# Shaping a minibinder against TsaE

The target is the tRNA threonylcarbamoyladenosine biosynthesis protein TsaE from Planctomycetota: MSSAWAIELCSRSVAETLAIGLAIGGAMQEGDVLALVGELGAGKTHLAKGLARGLGVADDRAVTSPTFVLINEYRGRCVVHHIDAYRLRSGAELAAVGFDELCEGGAVVLVEWADRVREVMPPGCGWLTIEATGESTRRLRLESEDARLASRLAAAGLDQWRAAVDKS

The starting design is a 67-residue minibinder: PPPPNRWRVLLGGNLKTMEPSENPAEMEARFRRMYEAGEITEEEYREAMELVREGAEIAREAARRAR

In silico complex, binder last:
């Protein structure tokens, strides 16, 4: 039986991208891991700010993602480890710095550029992909194979941004 | 009290913890102070300065796309 869950979303502005992040972050709990995938400029920083706000981080101006910072730590309703894998060559480098312990330590873990380290991402983590479809428009896909995370994400109020079903 | 935000940077294969910086010049100054205090090697310092420059370039590109 397939346990995969997914939703596709459309964002028409930076404000909507932030709001989508806020809704997702509001549904996340300790132990959740979320991969953020997208090209430079696609909107991952805006998503990360929204996610952090949804997780209760009071000052999201500190939510930045300079590519040389591997792990940025915030405090919301729990600890948030915001990891940027841009400069990593493999998941082995991420594993070597204790990634498994970060995921198991009662925090929320956000991993940007996670497709570069896919082999070490937890099997039940969520995947959030963002792609530019125009100057201000973005298409997002959120998916999870973990039923508990999927249930919370399904209840996060994302339907208002649900993309049309027809995929060309 | 909750700990302040922390950055962890991979230099020479090892994580170095530092406080976040608001701008590239302050970041360079922080890495210089770490080097002068013996907390990072000369090779790690050169790597860090290169990383800050590259990160600043990426940040400027991101800012241009946000305009």
């Amino acid at each position: 039986m397939s346990s995969a869950w997914a939703i596709e979303l459309c964002s028409r502005s930076v404000a909507e991208t932030l709001a989508i992040g806020l809704a997702i972050g509001g549904a996340m709990q300790e132990g959740d891991v979320l991969a953020l995938v997208g090209e430079l400029g696609a909107g991952k920083t805006h998503l990360a700010k929204g996610l952090a706000r949804g997780l209760g981080v009071a000052d999201d101006r500190a939510v930045t993602s300079p590519t040389f910072v591997l792990i940025n730590e915030y405090r919301g309703r729990c600890v948030v480890h915001h990891i940027d894998a841009y400069r990593l060559r493999s998941g082995a480098e991420l594993a070597a710095v204790g990634f498994d312990e970060l995921c198991e330590g009662g925090a929320v873990v956000l991993v940007e550029w996670a497709d570069r380290v896919r082999e070490v991402m937890p099997p039940g983590c969520g995947w959030l992909t963002i792609e530019a479809t125009g100057e201000s428009t973005r298409r997002l896909r959120l998916e999870s194979e973990d039923a508990r995370l999927a249930s919370r994400l399904a209840a996060a109020g994302l339907d208002q941004w649900r993309a049309a079903v027809d995929k060309s | 009290p909750p700990p302040p935000n922390r950055w962890r940077v991979l230099l020479g294969g090892n994580l170095k913890t530092m406080e976040p910086s608001e701008n590239p010049a302050e970041m360079e100054a922080r890495f210089r102070r770490m080097y002068e205090a013996g907390e990072i090697t000369e090779e790690e310092y050169r790597e860090a300065m290169e990383l800050v420059r590259e990160g600043a370039e990426i940040a400027r590109e991101a800012a241009r796309r946000a305009r």

The binder's first strand pairs with the target strand around L70 to E73. Its helices lie against target loops bearing L40, T67, F68, Y86 and R87. All structures and outcomes here are model predictions, and experiments might find otherwise. Each round makes substitutions in the incumbent, the best binder so far.

## Round 1

Q: What comes of R8M in the first strand and M27N in the first helix?

A: Predicted affinity increases, and both are kept. M8 gives up arginine's salt bridge to target E73 but retains backbone hydrogen bonds to L70 and I71 and packing against I71. N27 still touches target F68, and binder R6 gains contact with E73. Neither substitution can take sole credit.

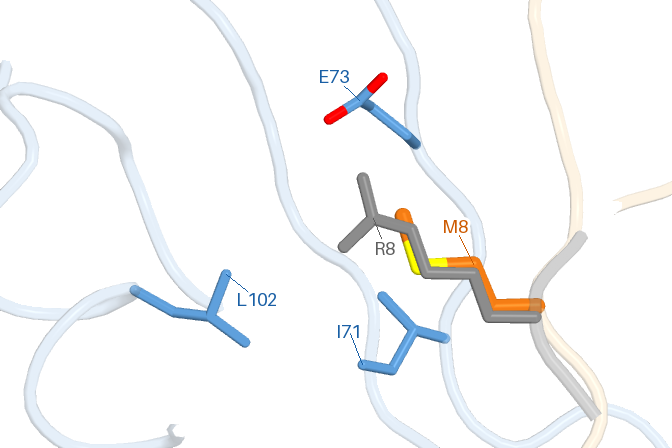
R8M beside target I71, E73 and L102, with the old side chain gray, the new one orange and target residues blue. Dashes in these pictures mark polar contacts in a single prediction; the text follows the consensus of the predictions, so the two can differ.

## Round 2

Q: How does L15V in the second strand fare with L51F and A66M in the second helix?

A: The variant ranks far lower and has no reliable pose. In the incumbent, L15 meets target V97, L51 meets F68 and R87, and A66 only grazes the target. Shortening one leucine or enlarging the other might spoil the fit.

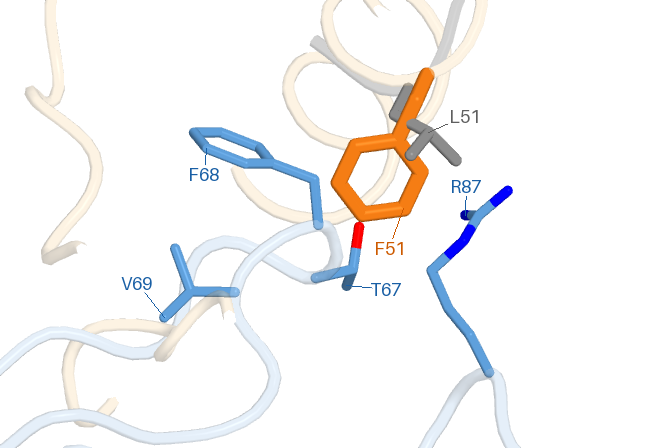
L51F, overlaid on the earlier pose, near target T67, F68, V69 and R87.

## Round 3

Q: What about N5Q and E19P in loops, plus G55S in the second helix?

A: The trio is predicted to be advantageous and carries forward. The longer Q5 adds hydrogen bonds to target N72 and the backbone of target A62. Where glycine scarcely reached T67, S55 hydrogen-bonds to that target residue, backbone included, and touches F68. These bonds plausibly outweigh binder L51's lost F68 contact. Position 19 stays off the interface.

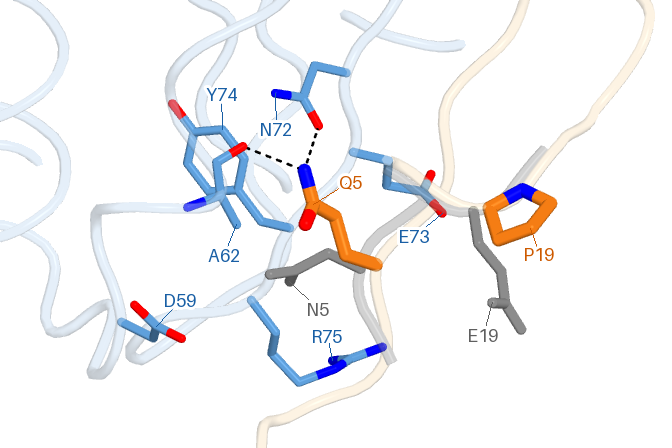
N5Q and E19P, with target A62, N72, E73 and Y74.

## Round 4

Q: Do L10I in the first strand and F31R in the first helix help or hurt?

A: They are expected to hurt badly, and no convincing complex emerges. L10 rested against target L70, and F31 against target F68. Replacing an aromatic ring with a charge probably suits that greasy contact poorly, though isoleucine's different branching may also matter.

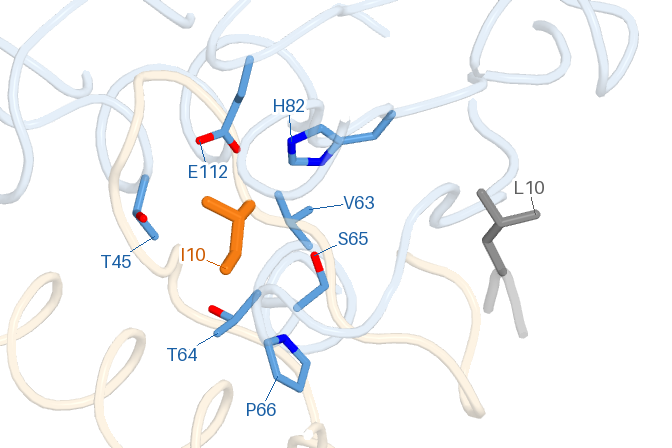
L10I, overlaid on the earlier pose, with target residues including V63, T64 and P66.

## Round 5

Q: Where do M8I, the loop substitution E22Q and S55I leave the design?

A: Predicted affinity decreases sharply, and the pose is uncertain. Isoleucine at 55 cannot supply serine's hydroxyl to target T67, a likely cost. M8 had packed against target I71 and E73, whereas E22 only brushed target R61.

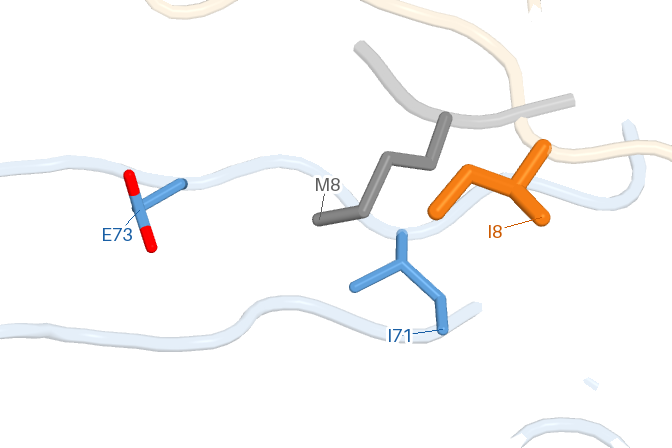
M8I beside target I71 and E73.

## Round 6

Q: What follows from P3I in the opening loop and R65F in the second helix?

A: The pair is predicted to be tolerated, without displacing the incumbent. Position 3 trades target R75 for V79, and position 65 trades target L40 for G41. Binder E61 also leaves L40. These peripheral contacts appear negotiable.

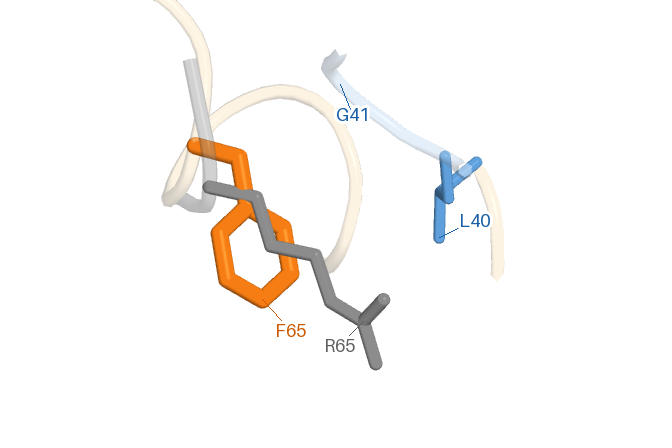
R65F near target L40 and G41.

## Round 7

Q: How does the second helix take E61N and A62T?

A: The result is far inferior by the score. Both original residues touched target L40; N61 has no lasting contact, and T62 just skims target D59. Binder I58 loses L40 and T67, and R65 loses L40. Asparagine and threonine favor helices less, so this end may have loosened.

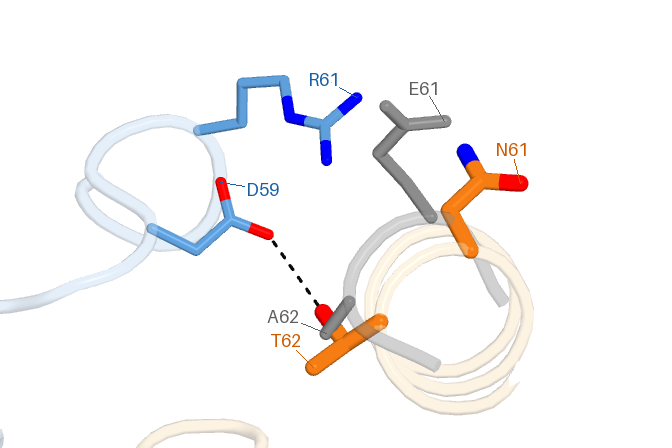
A62T and E61N near target D59 and R61, with the old binder overlaid on the new pose.

## Round 8

Q: What happens with M8H and A62P?

A: They are predicted to be severely damaging. H8 keeps the backbone bond to target L70 but loses the one to I71. P62 leaves target L40, while binder I58 loses L40, T67 and Y86. Proline lacks the backbone hydrogen a helix needs, which could explain that retreat.

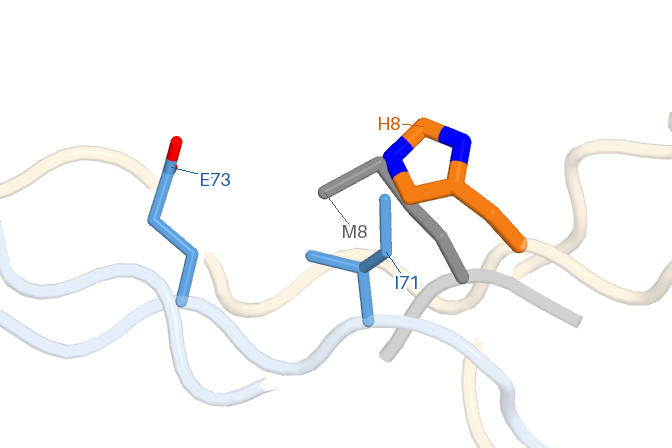
M8H beside target I71 and E73.

## Round 9

Q: And S55P, E61L and R65L, all in the second helix?

A: This design ranks much lower, with no dependable placement. Proline removes the hydroxyl serine offered target T67 and may kink the helix. The leucines replace residues that touched target L40, and their share of the effect is unknown.

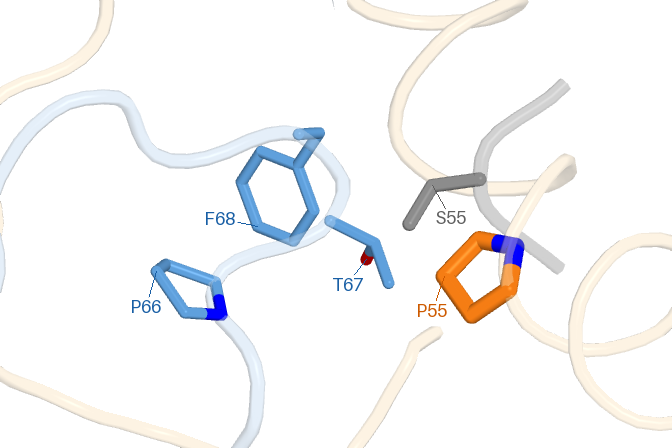
S55P by target P66, T67 and F68.

## Round 10

Q: What is the effect of Q5N with L51F?

A: Predicted affinity decreases. The shorter N5 still meets target Y74 but loses the hydrogen bonds to target A62 and N72. F51 keeps target R87 and adds F68, apparently without compensating. A pose survives, so phenylalanine alone may not explain round 2.

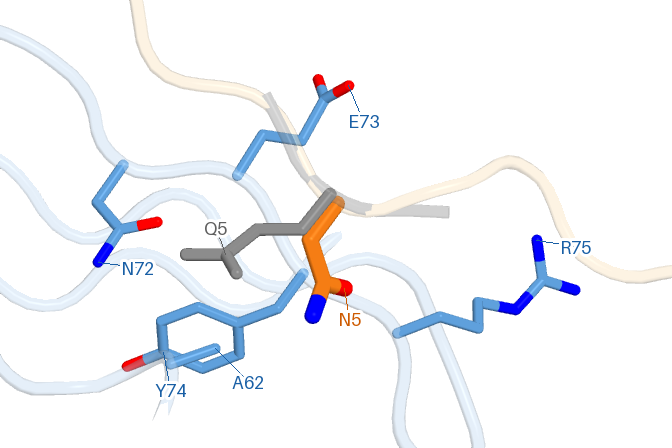
Q5N among target A62, N72, E73 and Y74.

## Round 11

Q: How do P2I in the opening loop and M18I in the second strand compare?

A: They are superior by the score and join the incumbent. Position 2 has no sustained target contact either way, and I18 grazes target F68 as methionine did. Binder L51 regains F68, but the contacts explain little. Isoleucine's preference for strands might contribute.

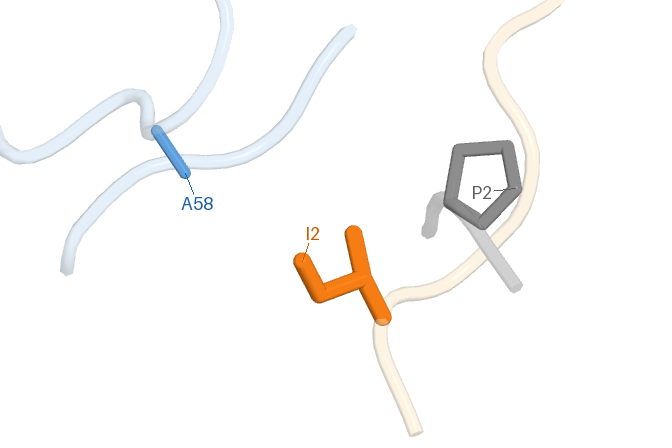
P2I near target A58, with the old binder overlaid on the new pose.

## Round 12

Q: What do I18V, A62Q and R65I bring?

A: They are expected to hurt. The smaller V18 loses its faint touch on target F68. Q62 and I65 both keep target L40, and I65 adds G41, but binder E61 loses L40. These modest shifts identify no clear cause.

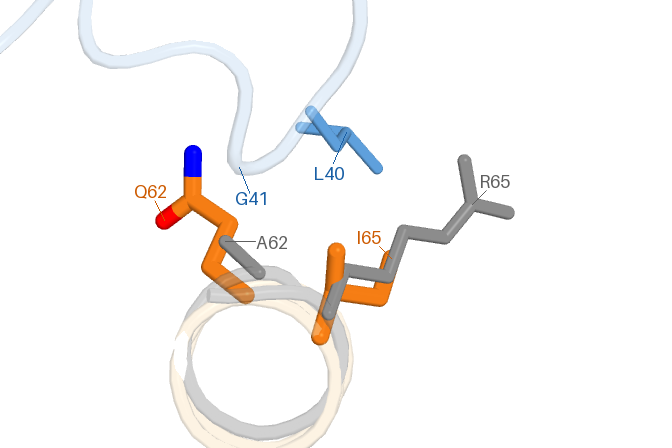
R65I and A62Q beside target L40 and G41.

## Round 13

Q: What if M8R is paired with M49I in the second helix?

A: Predicted affinity is essentially unchanged, so the incumbent stays. R8 restores the salt bridge to target E73 and keeps both backbone partners, while position 49 remains off the interface. Binder W7 gains target S65, but binder L51 and E61 lose F68 and L40, respectively. The salt bridge seems optional.

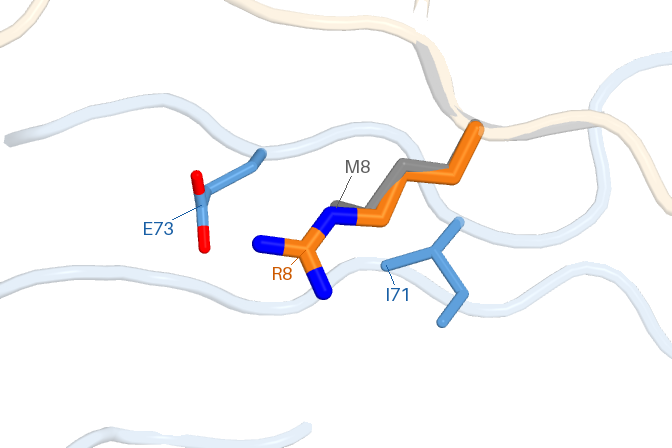
M8R with target I71 and E73.

## Round 14

Q: And if M8R is paired with E26D in the first helix?

A: Predicted affinity decreases steeply. Here R8 forms no salt bridge, and its backbone bond to target I71 disappears. Binder W7 and S55 lose target F68, and Q5 loses packing against target A62. Since arginine was tolerated in round 13, suspicion falls on D26: it has no steady target contact, but aspartate may weaken the helix.

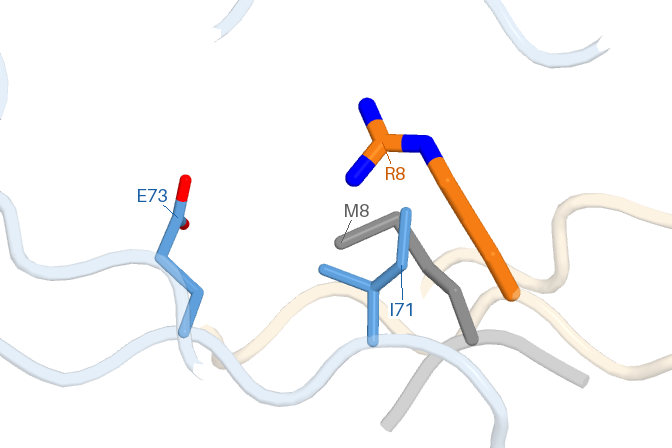
M8R next to target I71 and E73.

## Round 15

Q: How does R30Q in the first helix do alongside M49I?

A: The variant ranks higher and becomes the incumbent. Neither position holds a target contact before or after, so any benefit is presumably indirect. Binder W7 gains a hydrogen bond to target N72 and S55 now packs against T67, although binder L51 loses F68.

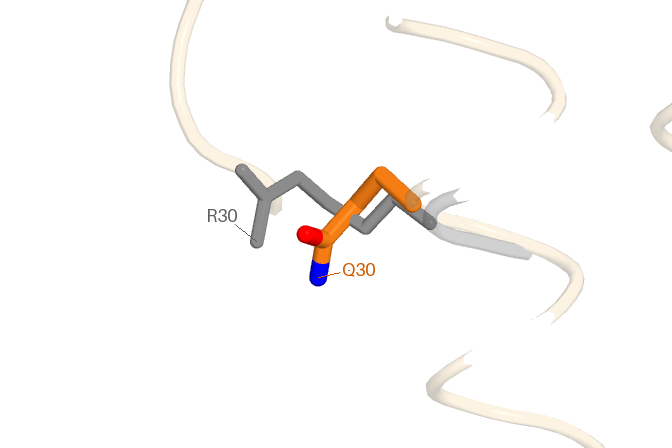
R30Q, with no target residue near enough to draw.

## Round 16

Q: What results from tyrosines at two sites, P4Y and S55Y?

A: The pair is predicted to be highly damaging. In the opening loop, Y4 gains a hydrogen bond to target E73 and touches Y74 and R75. Y55 spreads across target P66, T67, F68 and Y86, but serine's hydrogen bonds vanish and binder W7 loses P66. Extra bulk seems a poor exchange for those bonds.

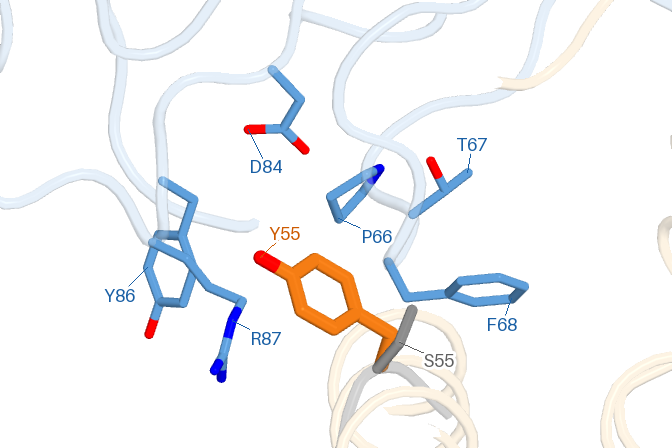
S55Y among target P66, T67, F68 and Y86.

## Round 17

Q: What do L15Q and N27K do?

A: They rank far lower, leaving no trustworthy pose. L15 had packed against target V97, and N27 against target F68. A polar amide and a charged lysine probably suit those hydrophobic partners poorly, though their effects cannot be separated.

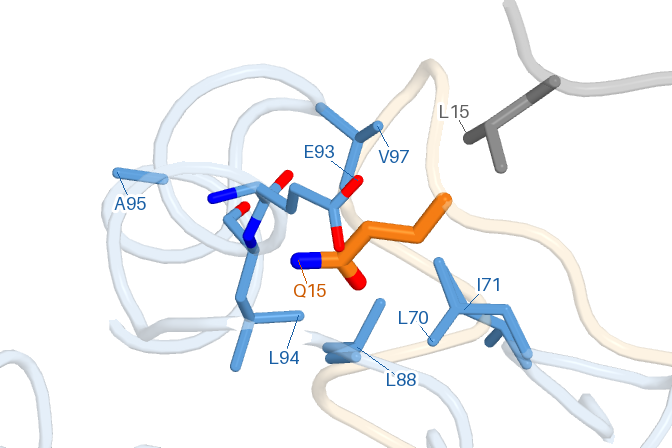
L15Q, overlaid on the earlier pose, near target L70, L94 and V97.

## What this target wants

The overall best design comes from round 15 and ranks far above the start, with a confidently predicted interface. It carries P2I, N5Q, R8M, M18I, E19P, M27N, R30Q, M49I and G55S.

Its sequence is: PIPPQRWMVLLGGNLKTIPPSENPAENEAQFRRMYEAGEITEEEYREAIELVRESAEIAREAARRAR

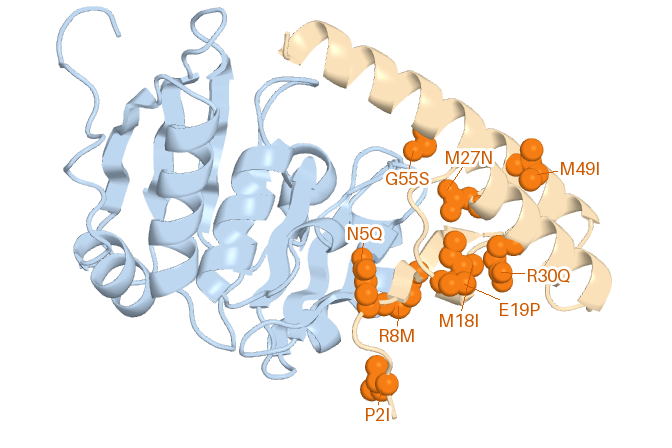
The final complex, with the target pale blue, the binder pale orange and side chains that differ from the start as orange spheres.

The predictions favor a binder strand paired with target L70, I71 and E73, with a long, flexible methionine or arginine at position 8. Binder Q5 reaches target A62 and N72 with hydrogen bonds. Hydrophobic packing comes from binder W7, V9, F31 and V52 around target F68, L10 against L70, and L15 against V97.

Along the binder's second helix, the predictions favor a small hydroxyl side chain at 55 for target T67, with I58 and a compact A62 against target L40. Binder E54 pairs with target R87, though it was never varied.

They disfavor bulk at 55, proline within that helix, and polar or charged replacements for binder L15 and F31. Because every round combines substitutions, these preferences remain inferences.